The starting design is an antibody Fv that sits against a largely helical face of the cyclin N-terminal domain of human Cyclin-F.

Target: QASQAVSKQQVFSVQKGLNDTMRYILIDWLVEVATMKDFTSLCLHLTVECVDRYLRRRLVPRYRLQLLGIACMVICTRFISKEILTIREAVWLTDNTYKYEDLVRMMGEIVSALEGKI

Starting design: VH: QVQLQQSGPRLVRPSQTLSLTCAISGDSISGSFRIDSWIRQSPSRGLEWLGRTRTFRTVKNDYAVSVKSRITVNPDTSRNQFTLQLNSVTPEDTALYYCAREPSGGGFGGYNAFAYWGQGTLVTVSS VL: QSALTQPASVSGSPGQSITISCTGTSSDVRYFVYLNWYQQHPDKAPKVLLYEATQRPSGVSSRFSGSKSGNTASLTISGLQAEDQADYHCSSKENYGSYVFGGGTKLTVL

Predicted starting complex, target first:
């Protein structure tokens, strides 16, 4: 319990303007997507881990937080899930807040930041 | 610009079914992760959320426990609208009924907030 | 009986600041994460004033501000104006896709 609390605090060490409330809302949204897509709890767990690992390494403005979250899920479904989350579906789930190209770029940024260790 | 327009009868007899329709313009009901709700308001109970419908590959609905046994919310993609059916009404169901839409669960800016409201329909349940 | 408690009424004079509270009746943390404020003038639908307890949508005056502490959120209206006379509602999300509203607060501008 204490190690999880410390880990959450360190997640935001390089961030400006992001906090636990915003992360909670993102994760809650990702849970709803996973439930609707029938993705496993392992897939969701790995998605959240991917988000947290990226946040420890790169500054993310608030308006890109949802993009990060869904891009992590797109990546993780390709390693874990029988059925993937397509890039088109991911864009659509954000109410087209981001373009297809933004999602592709974010995926590349995630892979680069995590050195391919998903 | 998204607009919600309500229609339906304003007087319903006890034991009958209350039916209301909410037509959506400026956006599609079956587009992305859209969430559309029915909310009612009365002097004695204030605002009361009744239920919602959302579409993502399949229709998924959630209903308030207080009305769960009597309520159905149905999307109609061909007419870009959604309906409320509340069965076996009593005078205690007399209220001002609103439809409302949440923005997509997308960006941080109003997720789970009712950003768009219909004009309201006062429904009286009386003999 | 609402899980969110608001005072039934508050009043203030033009130019003053007033605060409306919204308190959860349980220790459920979702009440402060998803807490929204709505303004409702007579015969009109509610309008979002604040979301996530403190965030102001585009087009909402900076005279409206929000705060939260523990199970309590507060809406503060500074520089009170006659047109602020309205009903104010808080709401939050419950687990399993349901929502709760406070009982509402009638603000009277003296």
């Amino acid at each position: 319990q204490a190690s999880q609390a410390v880990s959450k605090q360190q997640v935001f060490s390089v961030q400006k303007g992001l906090n636990d409330t915003m992360r909670y809302i993102l994760i809650d949204w990702l849970v709803e997507v996973a439930t609707m897509k029938d993705f496993t709890s392992l897939c969701l767990h790995l998605t959240v881990e991917c988000v947290d690992r990226y946040l420890r390494r790169r500054l993310v403005p608030r308006y890109r937080l949802q993009l990060l979250g869904i891009a992590c899920m797109v990546i993780c479904t390709r390693f874990i899930s029988k059925e993937i989350l397509t890039i088109r579906e991911a864009v659509w789930l954000t109410d087209n807040t981001y373009k297809y190209e933004d999602l592709v770029r974010m995926m590349g940024e995630i892979v680069s930041a995590l050195e391919g260790k998903i | 610009q998204v607009q919600l327009q309500q229609s339906g009868p304003r007087l319903v007899r006890p034991s009958q079914t209350l039916s209301l329709t909410c037509a959506i313009s400026g956006d599609s009901i079956s587009g992305s992760f859209r969430i559309d709700s029915w909310i009612r308001q009365s002097p004695s109970r204030g605002l009361e959320w009744l239920g919602r419908t959302r579409t993502f590959r399949t229709v998924k609905n959630d209903y308030a426990v207080s009305v769960k046994s009597r309520i159905t919310v149905n999307p109609d993609t061909s007419r870009n609208q959604f309906t409320l059916q509340l069965n076996s009404v009593t005078p205690e169901d007399t209220a001002l009924y609103y439809c409302a839409r949440e923005p997509s669960g997308g960006g941080f800016g109003g997720y789970n907030a009712f950003a768009y409201w219909g004009q309201g329909t006062l429904v009286t349940v009386s003999s | 009986q609402s899980a969110l408690t608001q005072p039934a009424s508050v009043s203030g004079s033009p130019g003053q600041s007033i605060t409306i509270s919204c308190t959860g009746t349980s220790s459920d943390v979702r009440y402060f994460v998803y807490l929204n404020w709505y303004q409702q003038h007579p015969d009109k639908a509610p309008k979002v004033l604040l979301y996530e307890a403190t965030q102001r949508p585009s087009g909402v005056s900076s005279r409206f501000s929000g705060s939260k502490s523990g199970n309590t959120a507060s809406l503060t209206i500074s520089g009170l104006q006659a047109e602020d006379q309205a009903d104010y509602h808080c709401s939050s999300k419950e687990n399993y896709g349901s929502y709760v509203f406070g009982g509402g607060t009638k603000l009277t501008v003296l």

Nothing here is measured in a lab: every structure and outcome is computed. Binder residues are marked HC (heavy chain) or LC (light chain), and unmarked residues are the target's. Numbering is sequential along each chain.

HC Phe33 and HC Phe56 cover a hydrophobic patch around Met36 and Leu93. HC Arg34, HC Arg54 and HC Arg57 form salt bridges with Asp95, Glu32 and Glu89, respectively. In CDR-H3, a glycine stretch hydrogen-bonds to Gln66 while HC Phe108 rests on Ile25 and Leu26. CDR-L1 lies along Tyr24 and Ile25.

Each mutant builds on the working design, the best so far, and is compared with it.

## Mutant 1

Problem: With asparagine in place of HC Arg52 and leucine in place of both HC Arg54 and HC Gly105, how well does the antibody bind?

Solution: Far less well, the prediction says. Originally, HC Arg54 pairs with Glu32 and HC Gly105 bonds to Gln66. Lost charge or loop flexibility could matter, but there is no reliable pose to check.

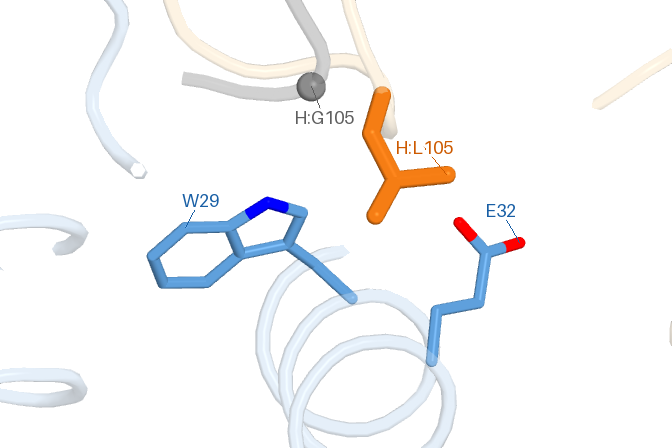
Leucine in place of HC Gly105 near Trp29 and Glu32, with the old side chain gray, the new orange and target residues blue. In every panel, a dashed line is a polar contact in that particular model; the text follows the consensus of the predictions, so the two can differ.

## Mutant 2

Problem: Would tyrosine in place of HC Arg54, serine in place of HC Arg57 and arginine in place of LC Tyr34 loosen the grip?

Solution: Yes, the predicted grip loosens greatly. The side chains pairing with Glu32, Glu89 and Asp28 all change together, and without a dependable pose none can be singled out.

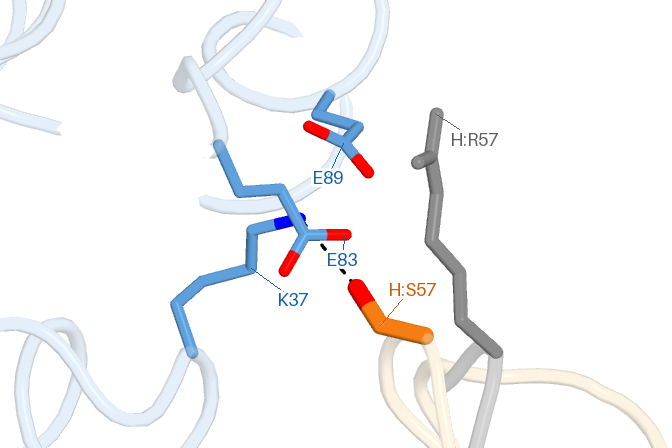
Serine in place of HC Arg57, with Lys37, Glu83 and Glu89.

## Mutant 3

Problem: Which way does binding move with leucine in place of HC Gly31, histidine in place of HC Ser32 and tyrosine in place of HC Ser104?

Solution: Sharply downward, as modelled. The small originals sit by Trp92 and Asp95. Bulkier residues may crowd them, though the mutant's placement is uncertain.

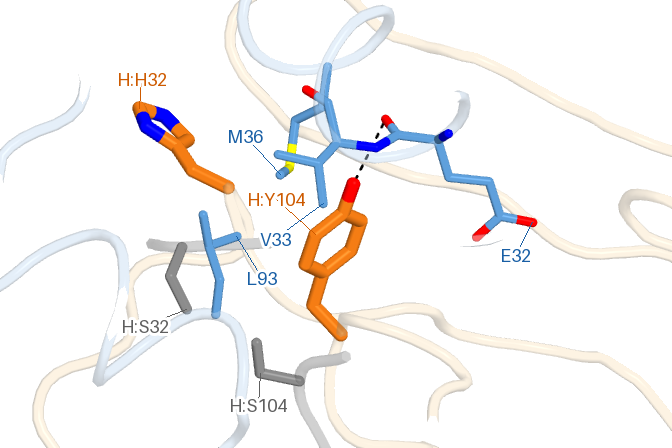
Tyrosine in place of HC Ser104 and histidine in place of HC Ser32, with Glu32, Met36 and Leu93.

## Mutant 4

Problem: What comes of tyrosine in place of HC Arg54, glycine in place of HC Arg57 and leucine in place of LC Tyr34?

Solution: A reduction in predicted binding. These side chains cannot reproduce the salt bridges to Glu32 and Glu89 or the hydrogen bond to Asp28. No trustworthy pose shows which loss, if any, matters.

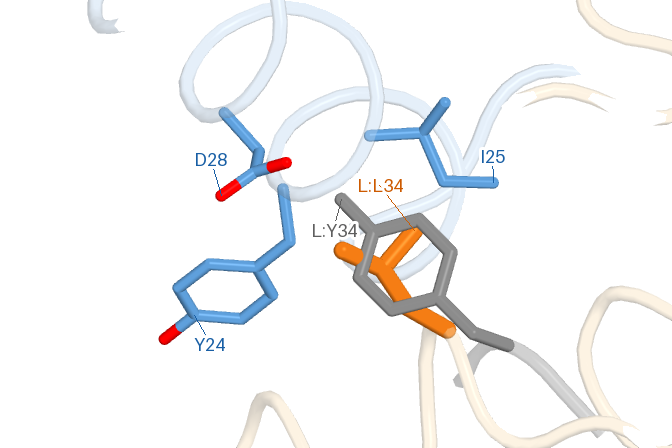
Leucine in place of LC Tyr34, with Tyr24, Ile25 and Asp28.

## Mutant 5

Problem: How well does it bind with tyrosine in place of HC Ser32, asparagine in place of HC Arg57 and glutamate in place of LC Gln55?

Solution: About as well as before, by prediction. The pose shifts: HC Tyr32 hydrogen-bonds to Trp29 and Glu32, and HC Asn57 meets Trp92. Losing the Glu89 bridge and HC Gly105's bond to Gln66 may offset those gains.

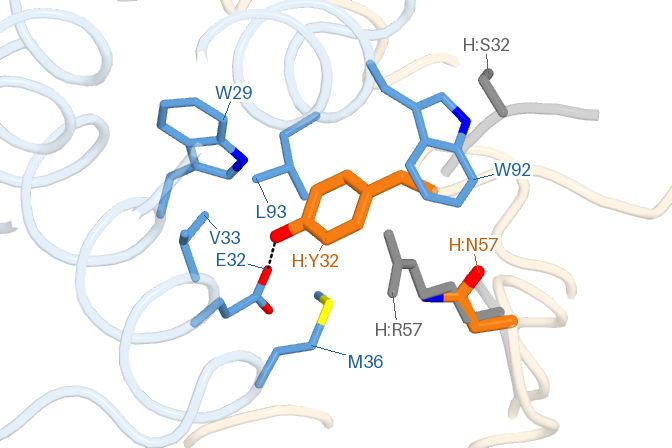
Tyrosine in place of HC Ser32 and asparagine in place of HC Arg57, with Trp29, Glu32 and Trp92.

## Mutant 6

Problem: Would tyrosine in place of HC Ser32, asparagine in place of HC Phe33 and leucine in place of LC Val33 weaken the hold?

Solution: Yes, the computed hold is far weaker, and no convincing pose emerges. HC Phe33 normally nestles against Trp29, Met36 and Leu93, so a small polar asparagine is a plausible but unproven cause.

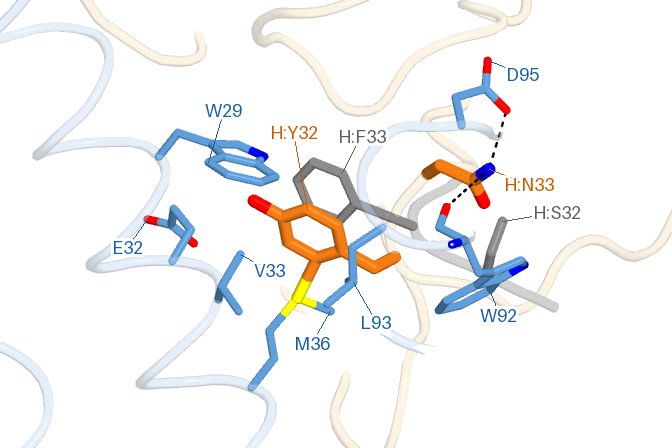
Tyrosine in place of HC Ser32 and asparagine in place of HC Phe33, with Trp29, Met36 and Leu93.

## Mutant 7

Problem: Where does binding go with leucine in place of both HC Phe56 and LC Tyr34, and proline in place of HC Arg57?

Solution: Steeply downward in the prediction, leaving the pose unresolved. The rings lying against Trp92 and Tyr24 disappear, along with Glu89's partner. Proline also restricts the backbone and may distort CDR-H2.

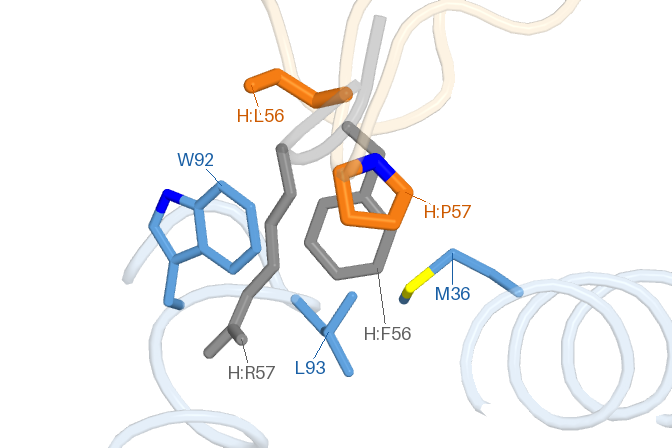
Proline in place of HC Arg57 and leucine in place of HC Phe56, with Met36, Trp92 and Leu93.

## Mutant 8

Problem: What results from leucine in place of both HC Phe56 and LC Tyr34, and serine in place of HC Arg57?

Solution: A slight predicted improvement, making this the working design. HC Leu56 keeps Met36 and Trp92, and LC Leu34 keeps Tyr24. Serine gives up the Glu89 bridge but removes a positive charge beside Lys37. Elsewhere, HC Lys60 pairs with Asp38 and LC Lys93 with Glu32. Only serine versus proline separates this from mutant 7, suggesting that the loop tolerates proline poorly.

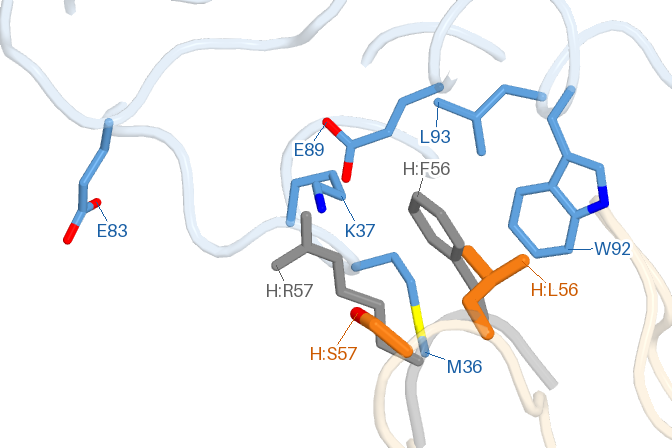
Leucine in place of HC Phe56 and serine in place of HC Arg57, with Met36, Lys37, Glu89 and Trp92.

## Mutant 9

Problem: How does binding fare with aspartate in place of HC Ser57, tryptophan in place of HC Phe108 and glycine in place of LC Arg30?

Solution: It is expected to stay about level. Tryptophan leaves the Ile25 and Leu26 patch and only grazes Thr97, while glycine loses most contact with Tyr24. New contacts between CDR-H1 and Trp92 may compensate.

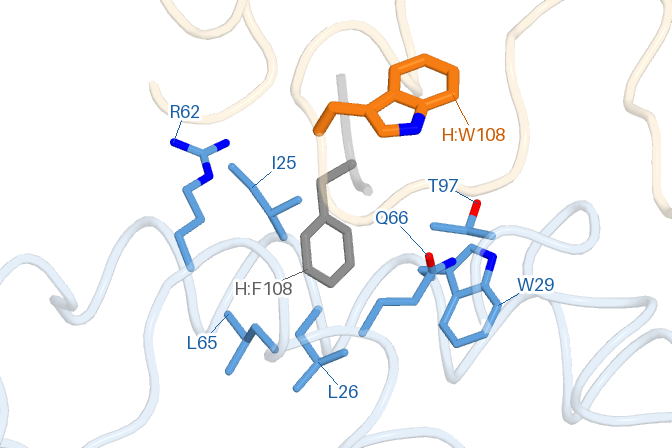
Tryptophan in place of HC Phe108, with Ile25, Leu26 and Thr97.

## Mutant 10

Problem: Would asparagine in place of HC Arg34 and histidine in place of both HC Lys60 and HC Gly107 cost any grip?

Solution: Yes, a great deal, as computed. The originals engage Asp95, Asp38 and Gln66, respectively. Removing positive charge near acidic residues may hurt, as may crowding CDR-H3, but the pose is too uncertain to tell.

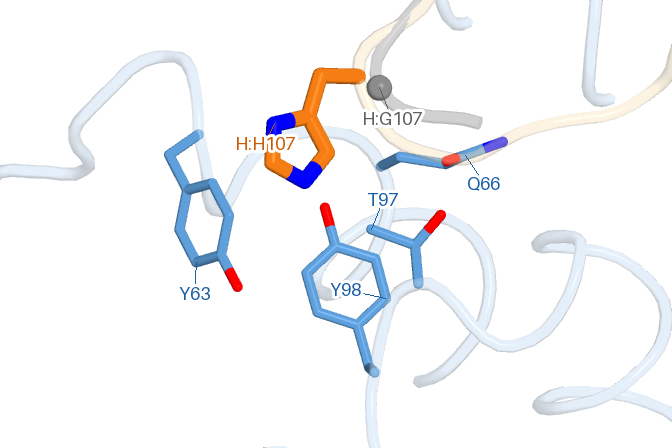
Histidine in place of HC Gly107, with Tyr63, Gln66, Thr97 and Tyr98.

## Mutant 11

Problem: Which direction does binding take with tyrosine in place of HC Arg54 and arginine in place of LC Tyr31?

Solution: Upward, by prediction, and both replacements carry forward. HC Tyr54 keeps Met36 but drops the Glu32 bridge, which therefore seems dispensable here. LC Arg31 brushes Tyr24, while HC Phe33 and HC Thr55 gain contacts with Trp92. Neither replacement can take sole credit.

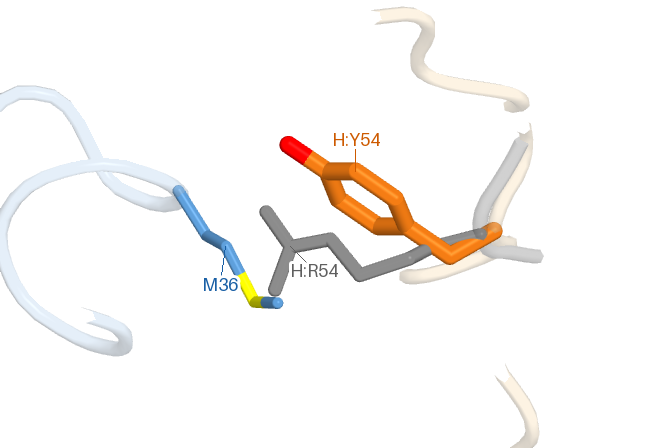
Tyrosine in place of HC Arg54, with Met36.

## Mutant 12

Problem: What is the effect of leucine in place of both HC Asp36 and LC Phe32, and arginine in place of HC Glu102?

Solution: Better modelled binding, and all three join the working design. HC Glu102 has no stable target contact, whereas arginine forms a salt bridge with Glu32. Reversing the charge plausibly suits this acidic helix, though the leucines could help indirectly.

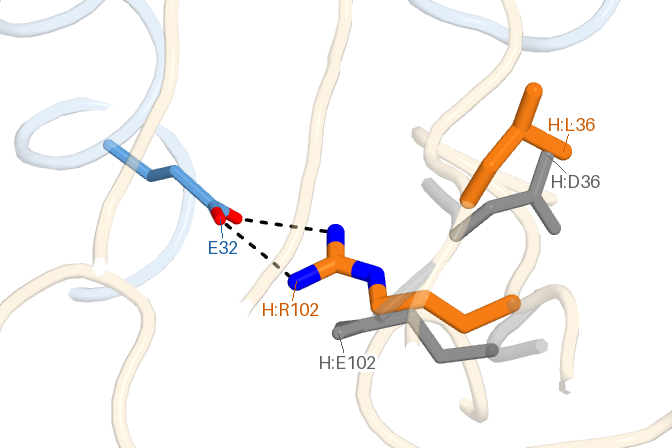
Arginine in place of HC Glu102 and leucine in place of HC Asp36, with Glu32.

## Mutant 13

Problem: How well does it bind with threonine in place of HC Asn112, leucine in place of LC Val33 and serine in place of LC Gly97?

Solution: Much as before, the model predicts. LC Leu33 keeps Thr21 and Tyr24 but loses Ile25, and the other two make no lasting target contact. Extra CDR-H3 packing may balance the lost bridge between LC Glu52 and Arg62.

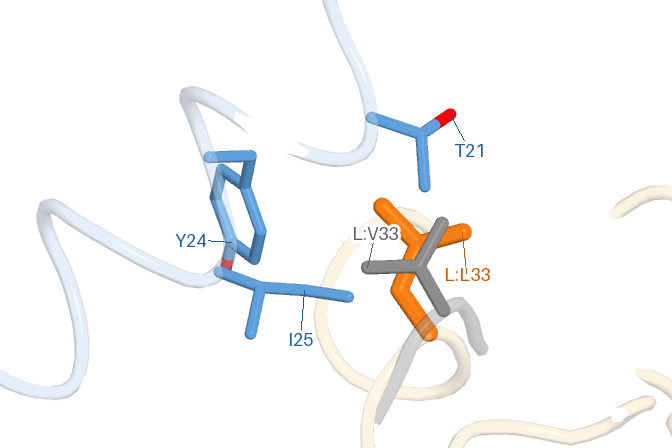
Leucine in place of LC Val33, with Thr21, Tyr24 and Ile25.

## Mutant 14

Problem: Would leucine in place of LC Val33, lysine in place of LC Gln55 and serine in place of LC Gly97 loosen the grip?

Solution: No, the predicted grip tightens slightly, and all three are kept. Leucine again loses Ile25, lysine gives up a faint touch on Arg62, and HC Gly106 gains a backbone hydrogen bond to Asp95. The contacts do not clearly explain the edge over mutant 13.

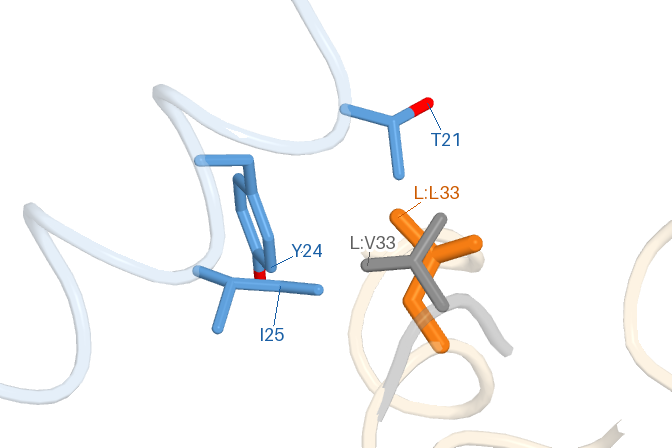
Leucine in place of LC Val33, beside Thr21, Tyr24 and Ile25.

## Mutant 15

Problem: Which way does binding move with leucine in place of HC Tyr54, glycine in place of HC Ser57 and valine in place of LC Ala53?

Solution: Downward, as modelled. HC Leu54 keeps Met36 and adds Trp92, while glycine and valine make no consistent contact. HC Phe33 loses Trp92 and Leu93, which may outweigh the gains.

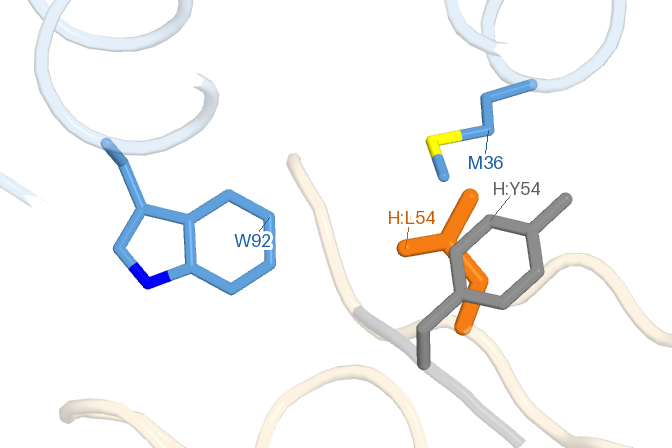
Leucine in place of HC Tyr54, with Met36 and Trp92.

## Mutant 16

Problem: What follows from alanine in place of HC Lys60, phenylalanine in place of HC Pro103 and threonine in place of LC Leu33?

Solution: Weaker predicted binding. Threonine trades Thr21 and Tyr24 for Ile25, and phenylalanine, like proline, only skims Asp95. Alanine forfeits the Asp38 bridge and a hydrogen bond to Met36's backbone, while HC Ser104 loses bonds to Trp29 and Leu93. Those polar losses may explain the drop.

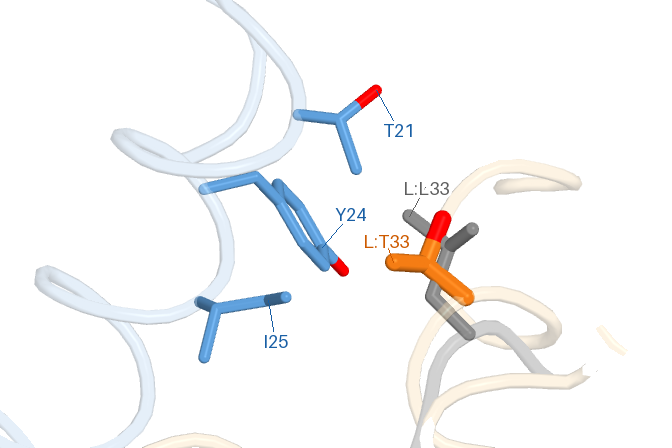
Threonine in place of LC Leu33, with Thr21, Tyr24 and Ile25.

## What this target wants

Mutant 14 is the best design overall, predicted to bind far better than the start. It combines the replacements from mutants 8, 11, 12 and 14.

Final design: VH: QVQLQQSGPRLVRPSQTLSLTCAISGDSISGSFRILSWIRQSPSRGLEWLGRTYTLSTVKNDYAVSVKSRITVNPDTSRNQFTLQLNSVTPEDTALYYCARRPSGGGFGGYNAFAYWGQGTLVTVSS VL: QSALTQPASVSGSPGQSITISCTGTSSDVRRLLLLNWYQQHPDKAPKVLLYEATKRPSGVSSRFSGSKSGNTASLTISGLQAEDQADYHCSSKENYSSYVFGGGTKLTVL

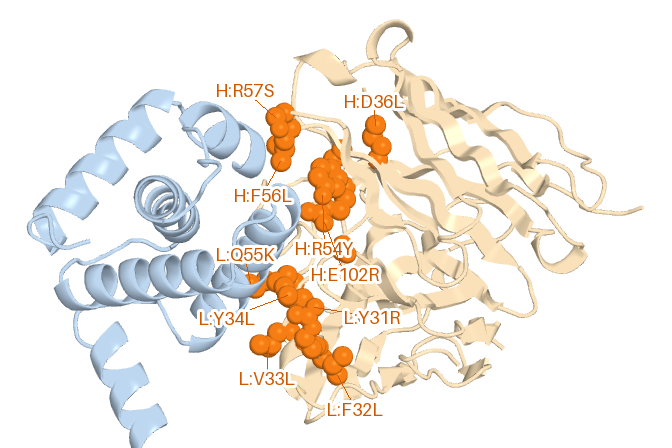
The final complex, with the target pale blue, the binder pale orange and side chains that differ from the start as orange spheres.

The predictions favor aromatic or aliphatic cover on two patches. HC Phe33, HC Tyr54 and HC Leu56 share the surface formed by Met36, Trp92 and Leu93, while HC Phe108, LC Leu33 and LC Leu34 cover the region around Tyr24 and Ile25.

They also favor positive side chains facing the target's acids: HC Arg52, HC Arg102 and LC Lys93 at Glu32, LC Arg31 and LC Lys93 at Asp28, and HC Lys60 at Asp38. Small residues from HC Ser104 to HC Gly106 appear to let the backbone reach Gln66, Leu93 and Asp95.

The clearest thing to avoid is proline at HC position 57. More tentatively, since the replacements come in groups, the predictions disfavor a small polar residue at HC position 33, bulk from HC Ser104 to HC Gly107, and losing HC Lys60.